Target, the HigA family addiction module antidote protein from Pseudomonadota: MGRMYNPPHPGETIGEDILPALGLSVTKAAEQLGVTRVALARVIHGKAAISATMARRLEAWLNGPEDGPSAESWLRGQLAYDLRQAEQAPWPRVQPARAARGGASDTRPRAGLQGTTASSGKPSRRERSGRGSKLS

Starting nanobody, numbered sequentially along its chain: EVQLVESGGGLVQAGGSLGLSCSASGLDFRGAIMGWYRQAPGKQREFVARIFTVGLIDYADTVKGRFTISRDNAKNTVYLQMNSLKPEDTAVYYCSSRRLGGERYWGQGTLVTVSS

The predicted pose of the binder on its target:
Amino acid sequence: MGRMYNPPHPGETIGEDILPALGLSVTKAAEQLGVTRVALARVIHGKAAISATMARRLEAWLNGPEDGPSAESWLRGQLAYDLRQAEQAPWPRVQPARAARGGASDTRPRAGLQGTTASSGKPSRRERSGRGSKLS
Amino acid sequence: EVQLVESGGGLVQAGGSLGLSCSASGLDFRGAIMGWYRQAPGKQREFVARIFTVGLIDYADTVKGRFTISRDNAKNTVYLQMNSLKPEDTAVYYCSSRRLGGERYWGQGTLVTVSS
């Protein structure tokens, strides 16, 4: 990622830097990229993320002829932007994961660990949550 | 006239770190794509890292995770922090500047030697 504290949406550089430097309109750039004008405009204005497919088009468009960013660079820029935007909000409420308890449980060969044969009905069981259980 | 002046090269042991800088003048630095390339003896000059006007960054696969490029537009300077250096990083390192649709310019280079 860049060293910028608050990275802009990576698509903004297309409208602010790339198109002016190359003397291209959004329409002509979209034609060269093989996308609709609307699709490109949404990326330029930060209304759509740069997809992997768009990143590959952007690389093909500029990397060879202009030393433009690679597809990976475009995607990393989008990732940095997206995460920074999400961090502006409070953490969502999420319950930390808890494994279901079951016969295979935790490495402790305790229970069922003694394969009593037919004895004993331990075929474990738990259909509902019940995978349950206990393990110590 | 565009001038790119690298500094910070030297001798360092494998596993060590070294920071390079490149001062630019005679160009619109903020609008330039800045980069680092390197050339080992007997080899072709190869891409190392590139940083764009809005902070998008590319690294060569061989340096990812070890090298960090950054720029300071107020000082017209681009940097390359090199960590976990290996003998195969030994090369002359060149600063590069380019604008989209324009020509590329090179510095004179700074030698980095990584000893075992």

All structures and outcomes here are predicted by a model rather than measured in an experiment.

## Candidate 1

Problem: How do T53Q, G55R and L56S in the binder's CDR2, with L100Y in CDR3, affect the complex?

Solution: They are predicted to destabilize it greatly, and no reliable pose emerges. L56 had rested against target P69 and W74, and L100 against target I18 and E66. Lost hydrophobic packing or added bulk could be responsible.

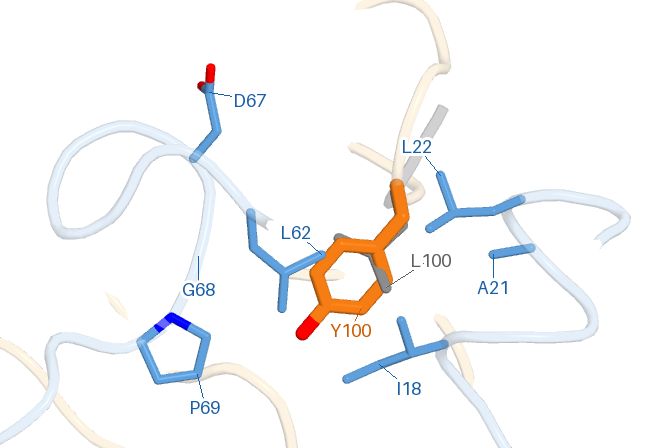
L100Y near target I18, A21 and L22, with the old side chain gray, the new one orange and target residues blue. Throughout, dashed lines are the polar contacts of just the one model drawn; some don't hold up in repeat predictions, and the text doesn't count them.

## Candidate 2

Problem: What follows from binder mutations L56Y, D58N, R98Y and G102L?

Solution: Severe destabilization is predicted, with the binder's placement uncertain. D58 had hydrogen-bonded to target S70, while R98 formed salt bridges with target E66 and D67. Both charges disappear, but neither change is tested alone.

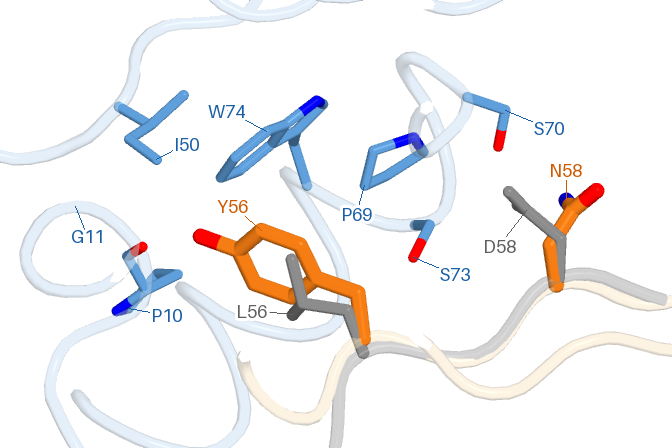
L56Y and D58N overlaid near target P69, S70 and W74.

## Candidate 3

Problem: How does CDR2 respond to G55Y, L56S and I57K?

Solution: The set is predicted to destabilize the complex sharply, leaving no dependable pose. Serine again replaces the leucine lying against target P69 and W74, though the large tyrosine or newly charged lysine may also contribute.

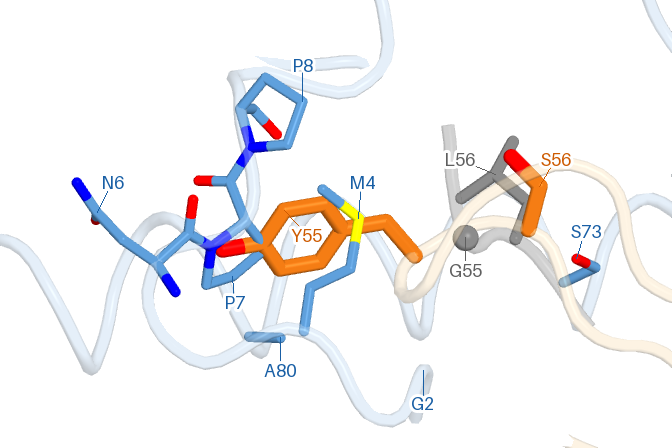
G55Y and L56S overlaid near target M4, P8 and S73.

## Candidate 4

Problem: What does G55S do alone in CDR2?

Solution: Predicted stability is essentially unchanged, so the starting design remains the incumbent. Glycine made no lasting contact, and serine only grazes target M4, P10, S73 and G77. The pose shifts: binder R30 gains a salt bridge to target D17, while binder F52 leaves target G68 and P69. Gains and losses may cancel.

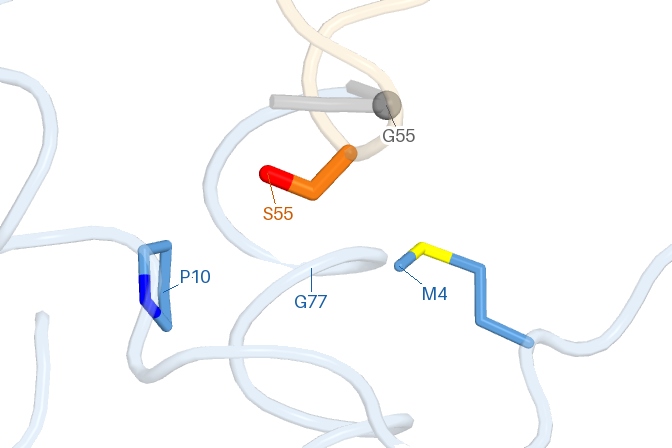
G55S beside target M4, P10 and G77.

## Candidate 5

Problem: What happens when the binder takes G55T, D58G and G101A?

Solution: The complex is predicted to be far less stable, and its arrangement is unresolved. Glycine cannot make D58's side-chain hydrogen bonds to target S70. Alanine might also disturb binder position 101, whose backbone bonded to target E66.

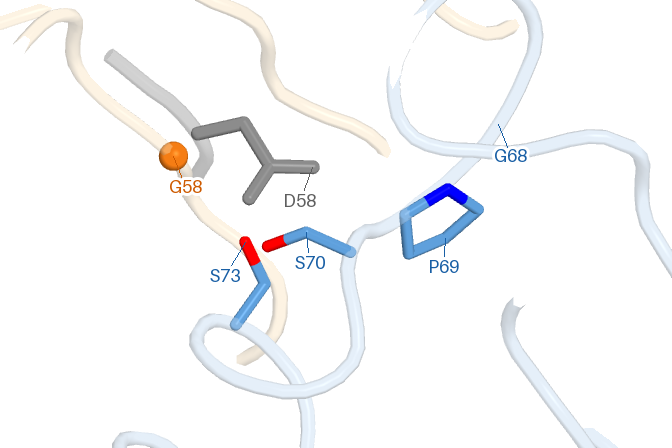
D58G near target P69, S70 and S73.

## Candidate 6

Problem: What is the effect of F52L, T53S and G55A in CDR2?

Solution: Together they are predicted to stabilize the complex, making this the incumbent. F52 lay along target D67, G68 and P69; in a shifted pose, L52 meets T13, I18 and P69. S53 hydrogen-bonds to target T13, which threonine only brushed, and A55 reaches target P10. Compact side chains may seat the loop better, although the credit is shared.

Elsewhere, binder R30 pairs with target D17, and binder L100 now lies against target I18, A21 and L22.

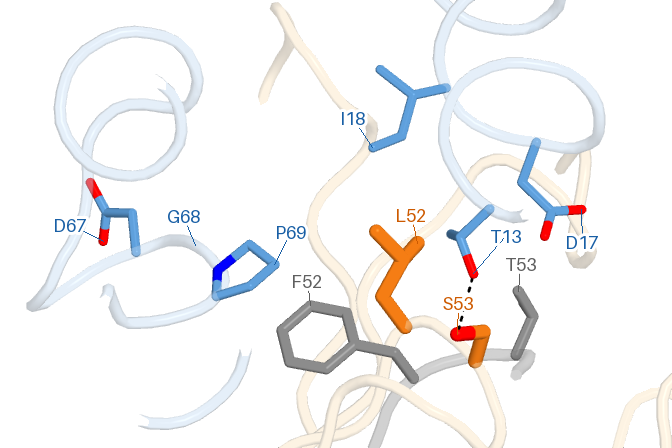
F52L and T53S near target T13, I18 and P69.

## Candidate 7

Problem: How does the new incumbent fare with V54S, L56I, I57L and L100I?

Solution: The prediction shows no real change, and the mutations are dropped. I56 and I100 preserve the leucines' contacts, suggesting that similar hydrophobic shapes suffice. S54 loosens its contact with target P8, and L57 lacks isoleucine's backbone bond to target R76, without evident net cost.

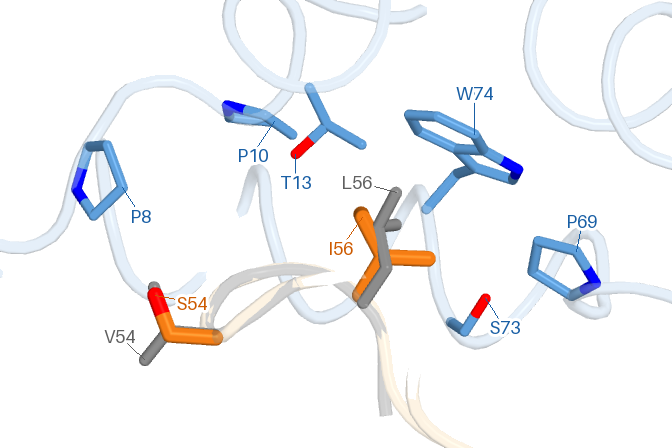
L56I and V54S near target P8, P69 and W74.

## Candidate 8

Problem: What comes of D58I alone in CDR2?

Solution: It is predicted to destabilize the complex greatly. The aspartate's hydrogen bonds to target S70 and S73 vanish, and the binder adopts another pose with I58 against target D17. Isoleucine's side chain cannot accept hydrogen bonds, so D58 probably anchors the binder's orientation.

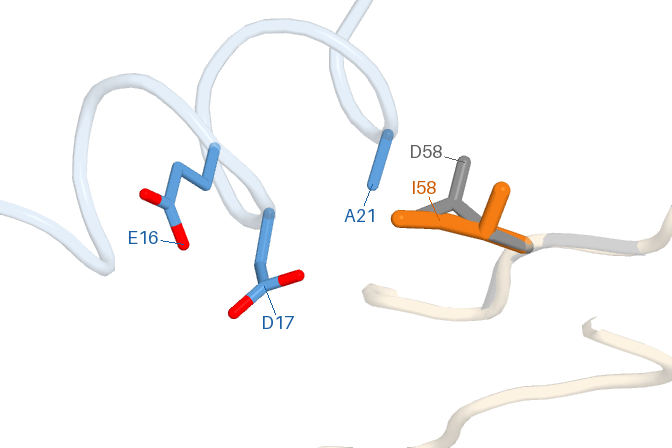
D58I in an overlay with target E16, D17 and A21.

## Candidate 9

Problem: How does R98S in CDR3 compare with the incumbent?

Solution: A less stable complex is predicted. Arginine lay against target D67, which serine scarcely reaches, and binder R50 loses its hydrogen bond to target G68's backbone. A long, positive side chain seems to suit this acidic neighbor.

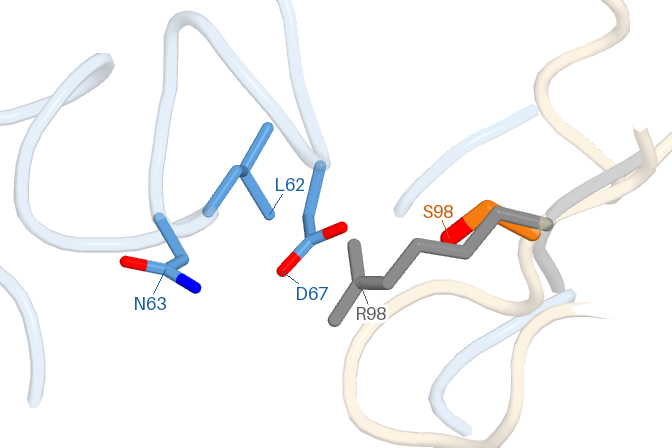
R98S near target L62, N63 and D67.

## Candidate 10

Problem: What results from binder mutations R30Y, L52V, R98K and L100A?

Solution: The predicted destabilization is large. Y30 forfeits the salt bridge to target D17. V52 retains only target P69 and A100 only target L22, so both let go of I18. K98 still meets target D67. Lost charge pairing and reduced hydrophobic coverage are plausible causes.

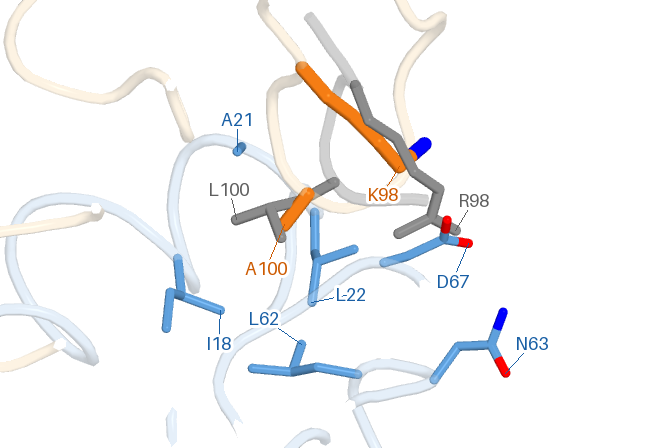
L100A and R98K near target I18, L22 and D67.

## Candidate 11

Problem: What do R30S, L56M and G101Y, spread across the CDRs, do?

Solution: They are predicted to destabilize the complex severely, with no trustworthy pose. Serine cannot replace R30's salt bridge to target D17, and tyrosine adds bulk where G101 skimmed target L22. Methionine's own effect is unknown.

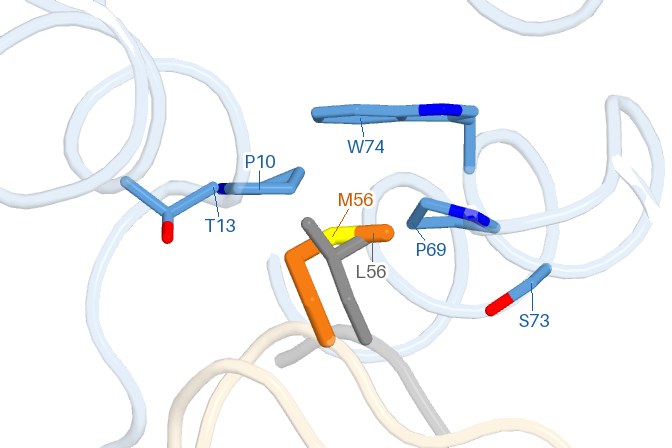
L56M near target T13, P69 and W74.

## Candidate 12

Problem: Where do binder mutations L52I, L56D, R98K and G101Y lead?

Solution: Stability is predicted to fall steeply, and the binder cannot be placed with confidence. D56 brings a charge to the position that covered target T13, P69 and W74, probably a poor match. The recurring G101Y is another suspect.

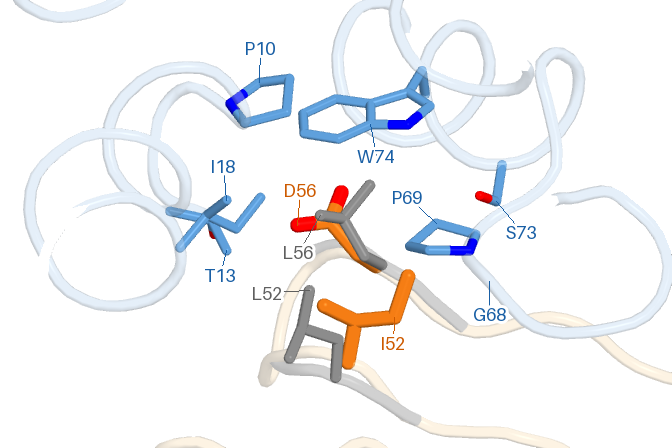
L52I and L56D overlaid near target I18, P69 and W74.

## Candidate 13

Problem: What does R98K do by itself in CDR3?

Solution: This mutation is predicted to stabilize the complex and joins the incumbent. Lysine keeps arginine's contact with target D67, and binder R50 now also presses against D67. The slimmer side chain may make room while retaining the reach and charge that serine lacked. The losses in candidates 10 and 12 therefore probably came from their other mutations.

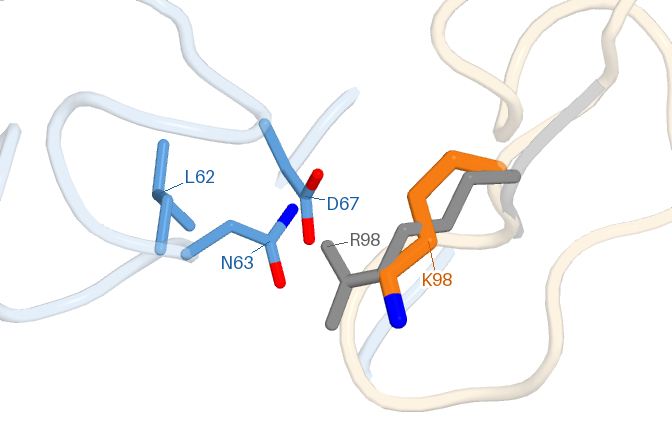
R98K near target L62, N63 and D67.

## Candidate 14

Problem: What does the same exchange, R30K, do in CDR1?

Solution: Predicted stability holds level, and the incumbent stays. Arginine formed salt bridges with target E16 and D17; lysine keeps the D17 bridge and hydrogen-bonds to E16's backbone. Either positive residue appears adequate.

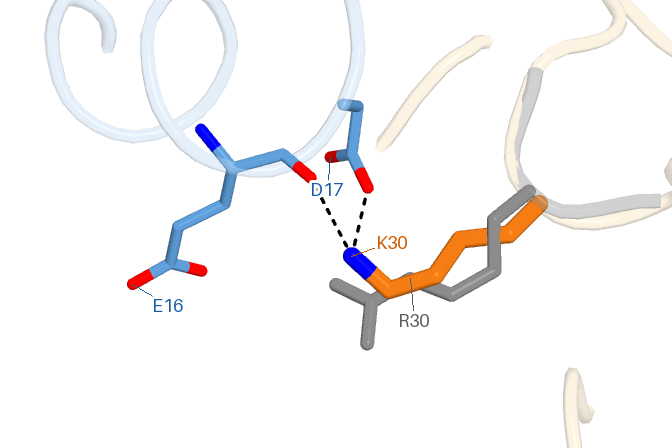
R30K beside target E16 and D17.

## Candidate 15

Problem: How does M34V in CDR1 affect the complex?

Solution: No appreciable change is predicted, and it is set aside. Neither methionine nor valine makes lasting contact with the target, which likely explains the tolerance.

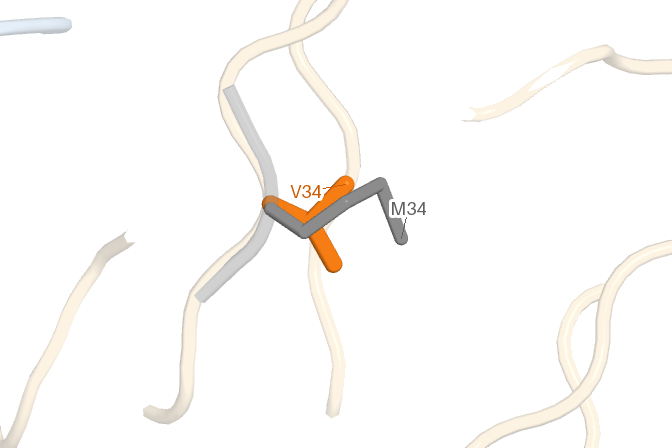
M34V, with no target residue close enough to draw.

## Candidate 16

Problem: What follows from D28L, G31V and I33F in CDR1, with S53D in CDR2?

Solution: The combination is predicted to destabilize the complex heavily. D53 loses serine's hydrogen bond to target T13 and sits near acidic target D17, which may repel it. F33 extends from target G68 to P69, but binder R50 loses its packing against D67 and G68, possibly through crowding. L28 and V31 make little or no contact.

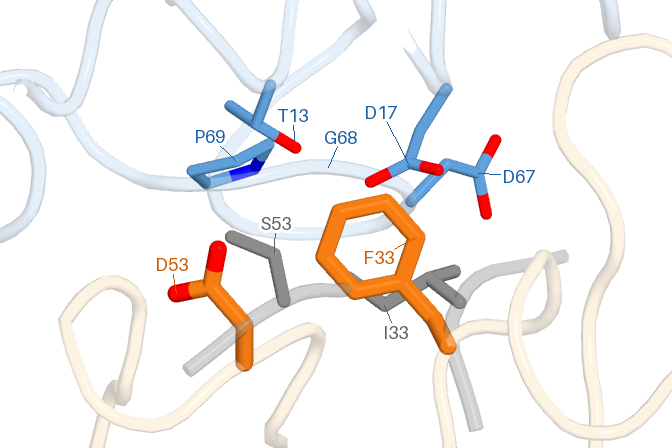
I33F and S53D near target T13, D17, G68 and P69.

## Candidate 17

Problem: How do binder mutations A32N, I33V and V54P fare?

Solution: They leave predicted stability about where it was and are not retained. Position 32 stays clear of the target, V33 touches target G68 more lightly than isoleucine did, and P54 gives up target M4 and P8. These contacts appear dispensable.

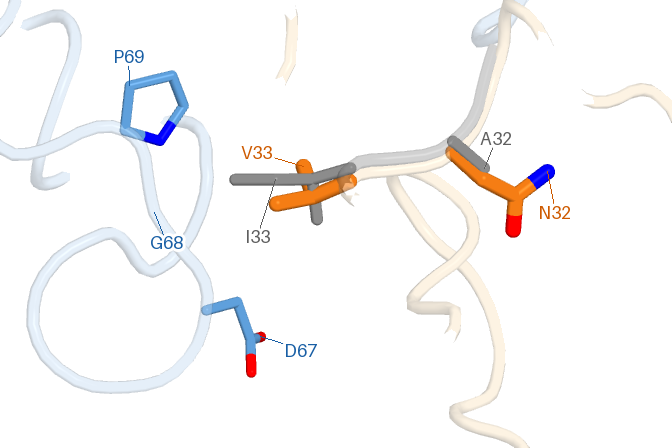
I33V and A32N near target D67, G68 and P69.

## Candidate 18

Problem: What happens when R30K, I33V and M34V in CDR1 accompany I57F in CDR2?

Solution: The set is predicted to stabilize the complex and becomes the incumbent. Where I57 only brushed target S73, F57 lies against target M1 and R76 and makes a backbone hydrogen bond to R76. K30 keeps the bridge to target D17, V33 grazes target D67 through P69, and V34 stays out of contact.

R30K and M34V were neutral alone, and I33V belonged to a neutral set. The added aromatic surface of F57 is thus the likeliest cause, though it is never tested separately.

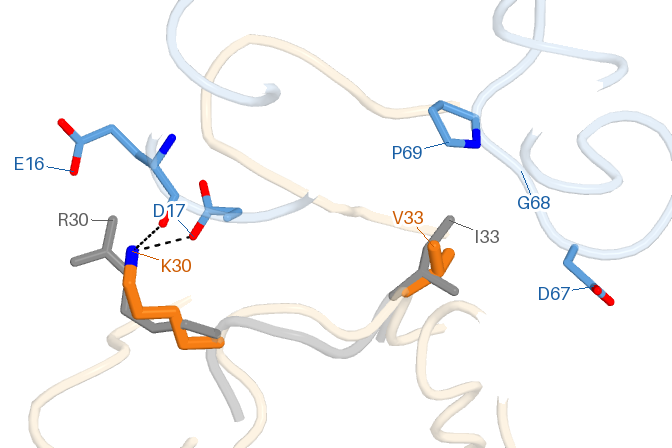
R30K and I33V near target E16, D17 and G68.

## What the target wants

Candidate 18 is the best design, carrying R30K, I33V, M34V, F52L, T53S, G55A, I57F and R98K. Its interface is modelled with confidence, and its complex is predicted to be far more stable than the starting one.

Its sequence: EVQLVESGGGLVQAGGSLGLSCSASGLDFKGAVVGWYRQAPGKQREFVARILSVALFDYADTVKGRFTISRDNAKNTVYLQMNSLKPEDTAVYYCSSKRLGGERYWGQGTLVTVSS

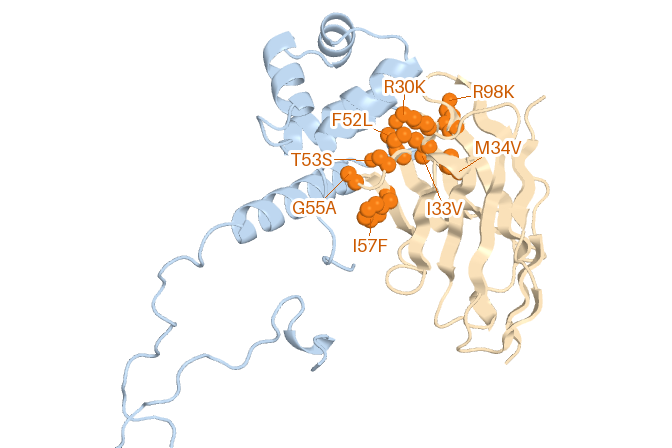
The whole complex, with the target pale blue, the binder pale orange and side chains that differ from the start as orange spheres.

The predictions favor a hydrophobic core of leucine-sized side chains at binder positions 52, 56 and 100, covering target T13, I18, A21, L22, P69 and W74. Small residues fit alongside: binder S53 bonds to target T13, and binder A55 meets target P10. Phenylalanine at binder position 57 appears to extend this surface toward target M1 and R76.

Around that core, the predictions favor binder D58 hydrogen-bonding to target S70, and lysine or arginine at binder position 30 facing target E16 and D17. Target D67 attracts positive side chains from binder positions 50, 98 and 104, with lysine preferred at 98. Binder positions 32, 34 and 54 seem more forgiving.

The clearest changes to avoid in the binder are isoleucine at 58 and serine at 98. On the weaker evidence of combined mutations, the predictions also disfavor small polar or charged residues at 56, aspartate at 53, shortening 52 or 100, bulk at 55 or 101, and removing the positive charge at 30.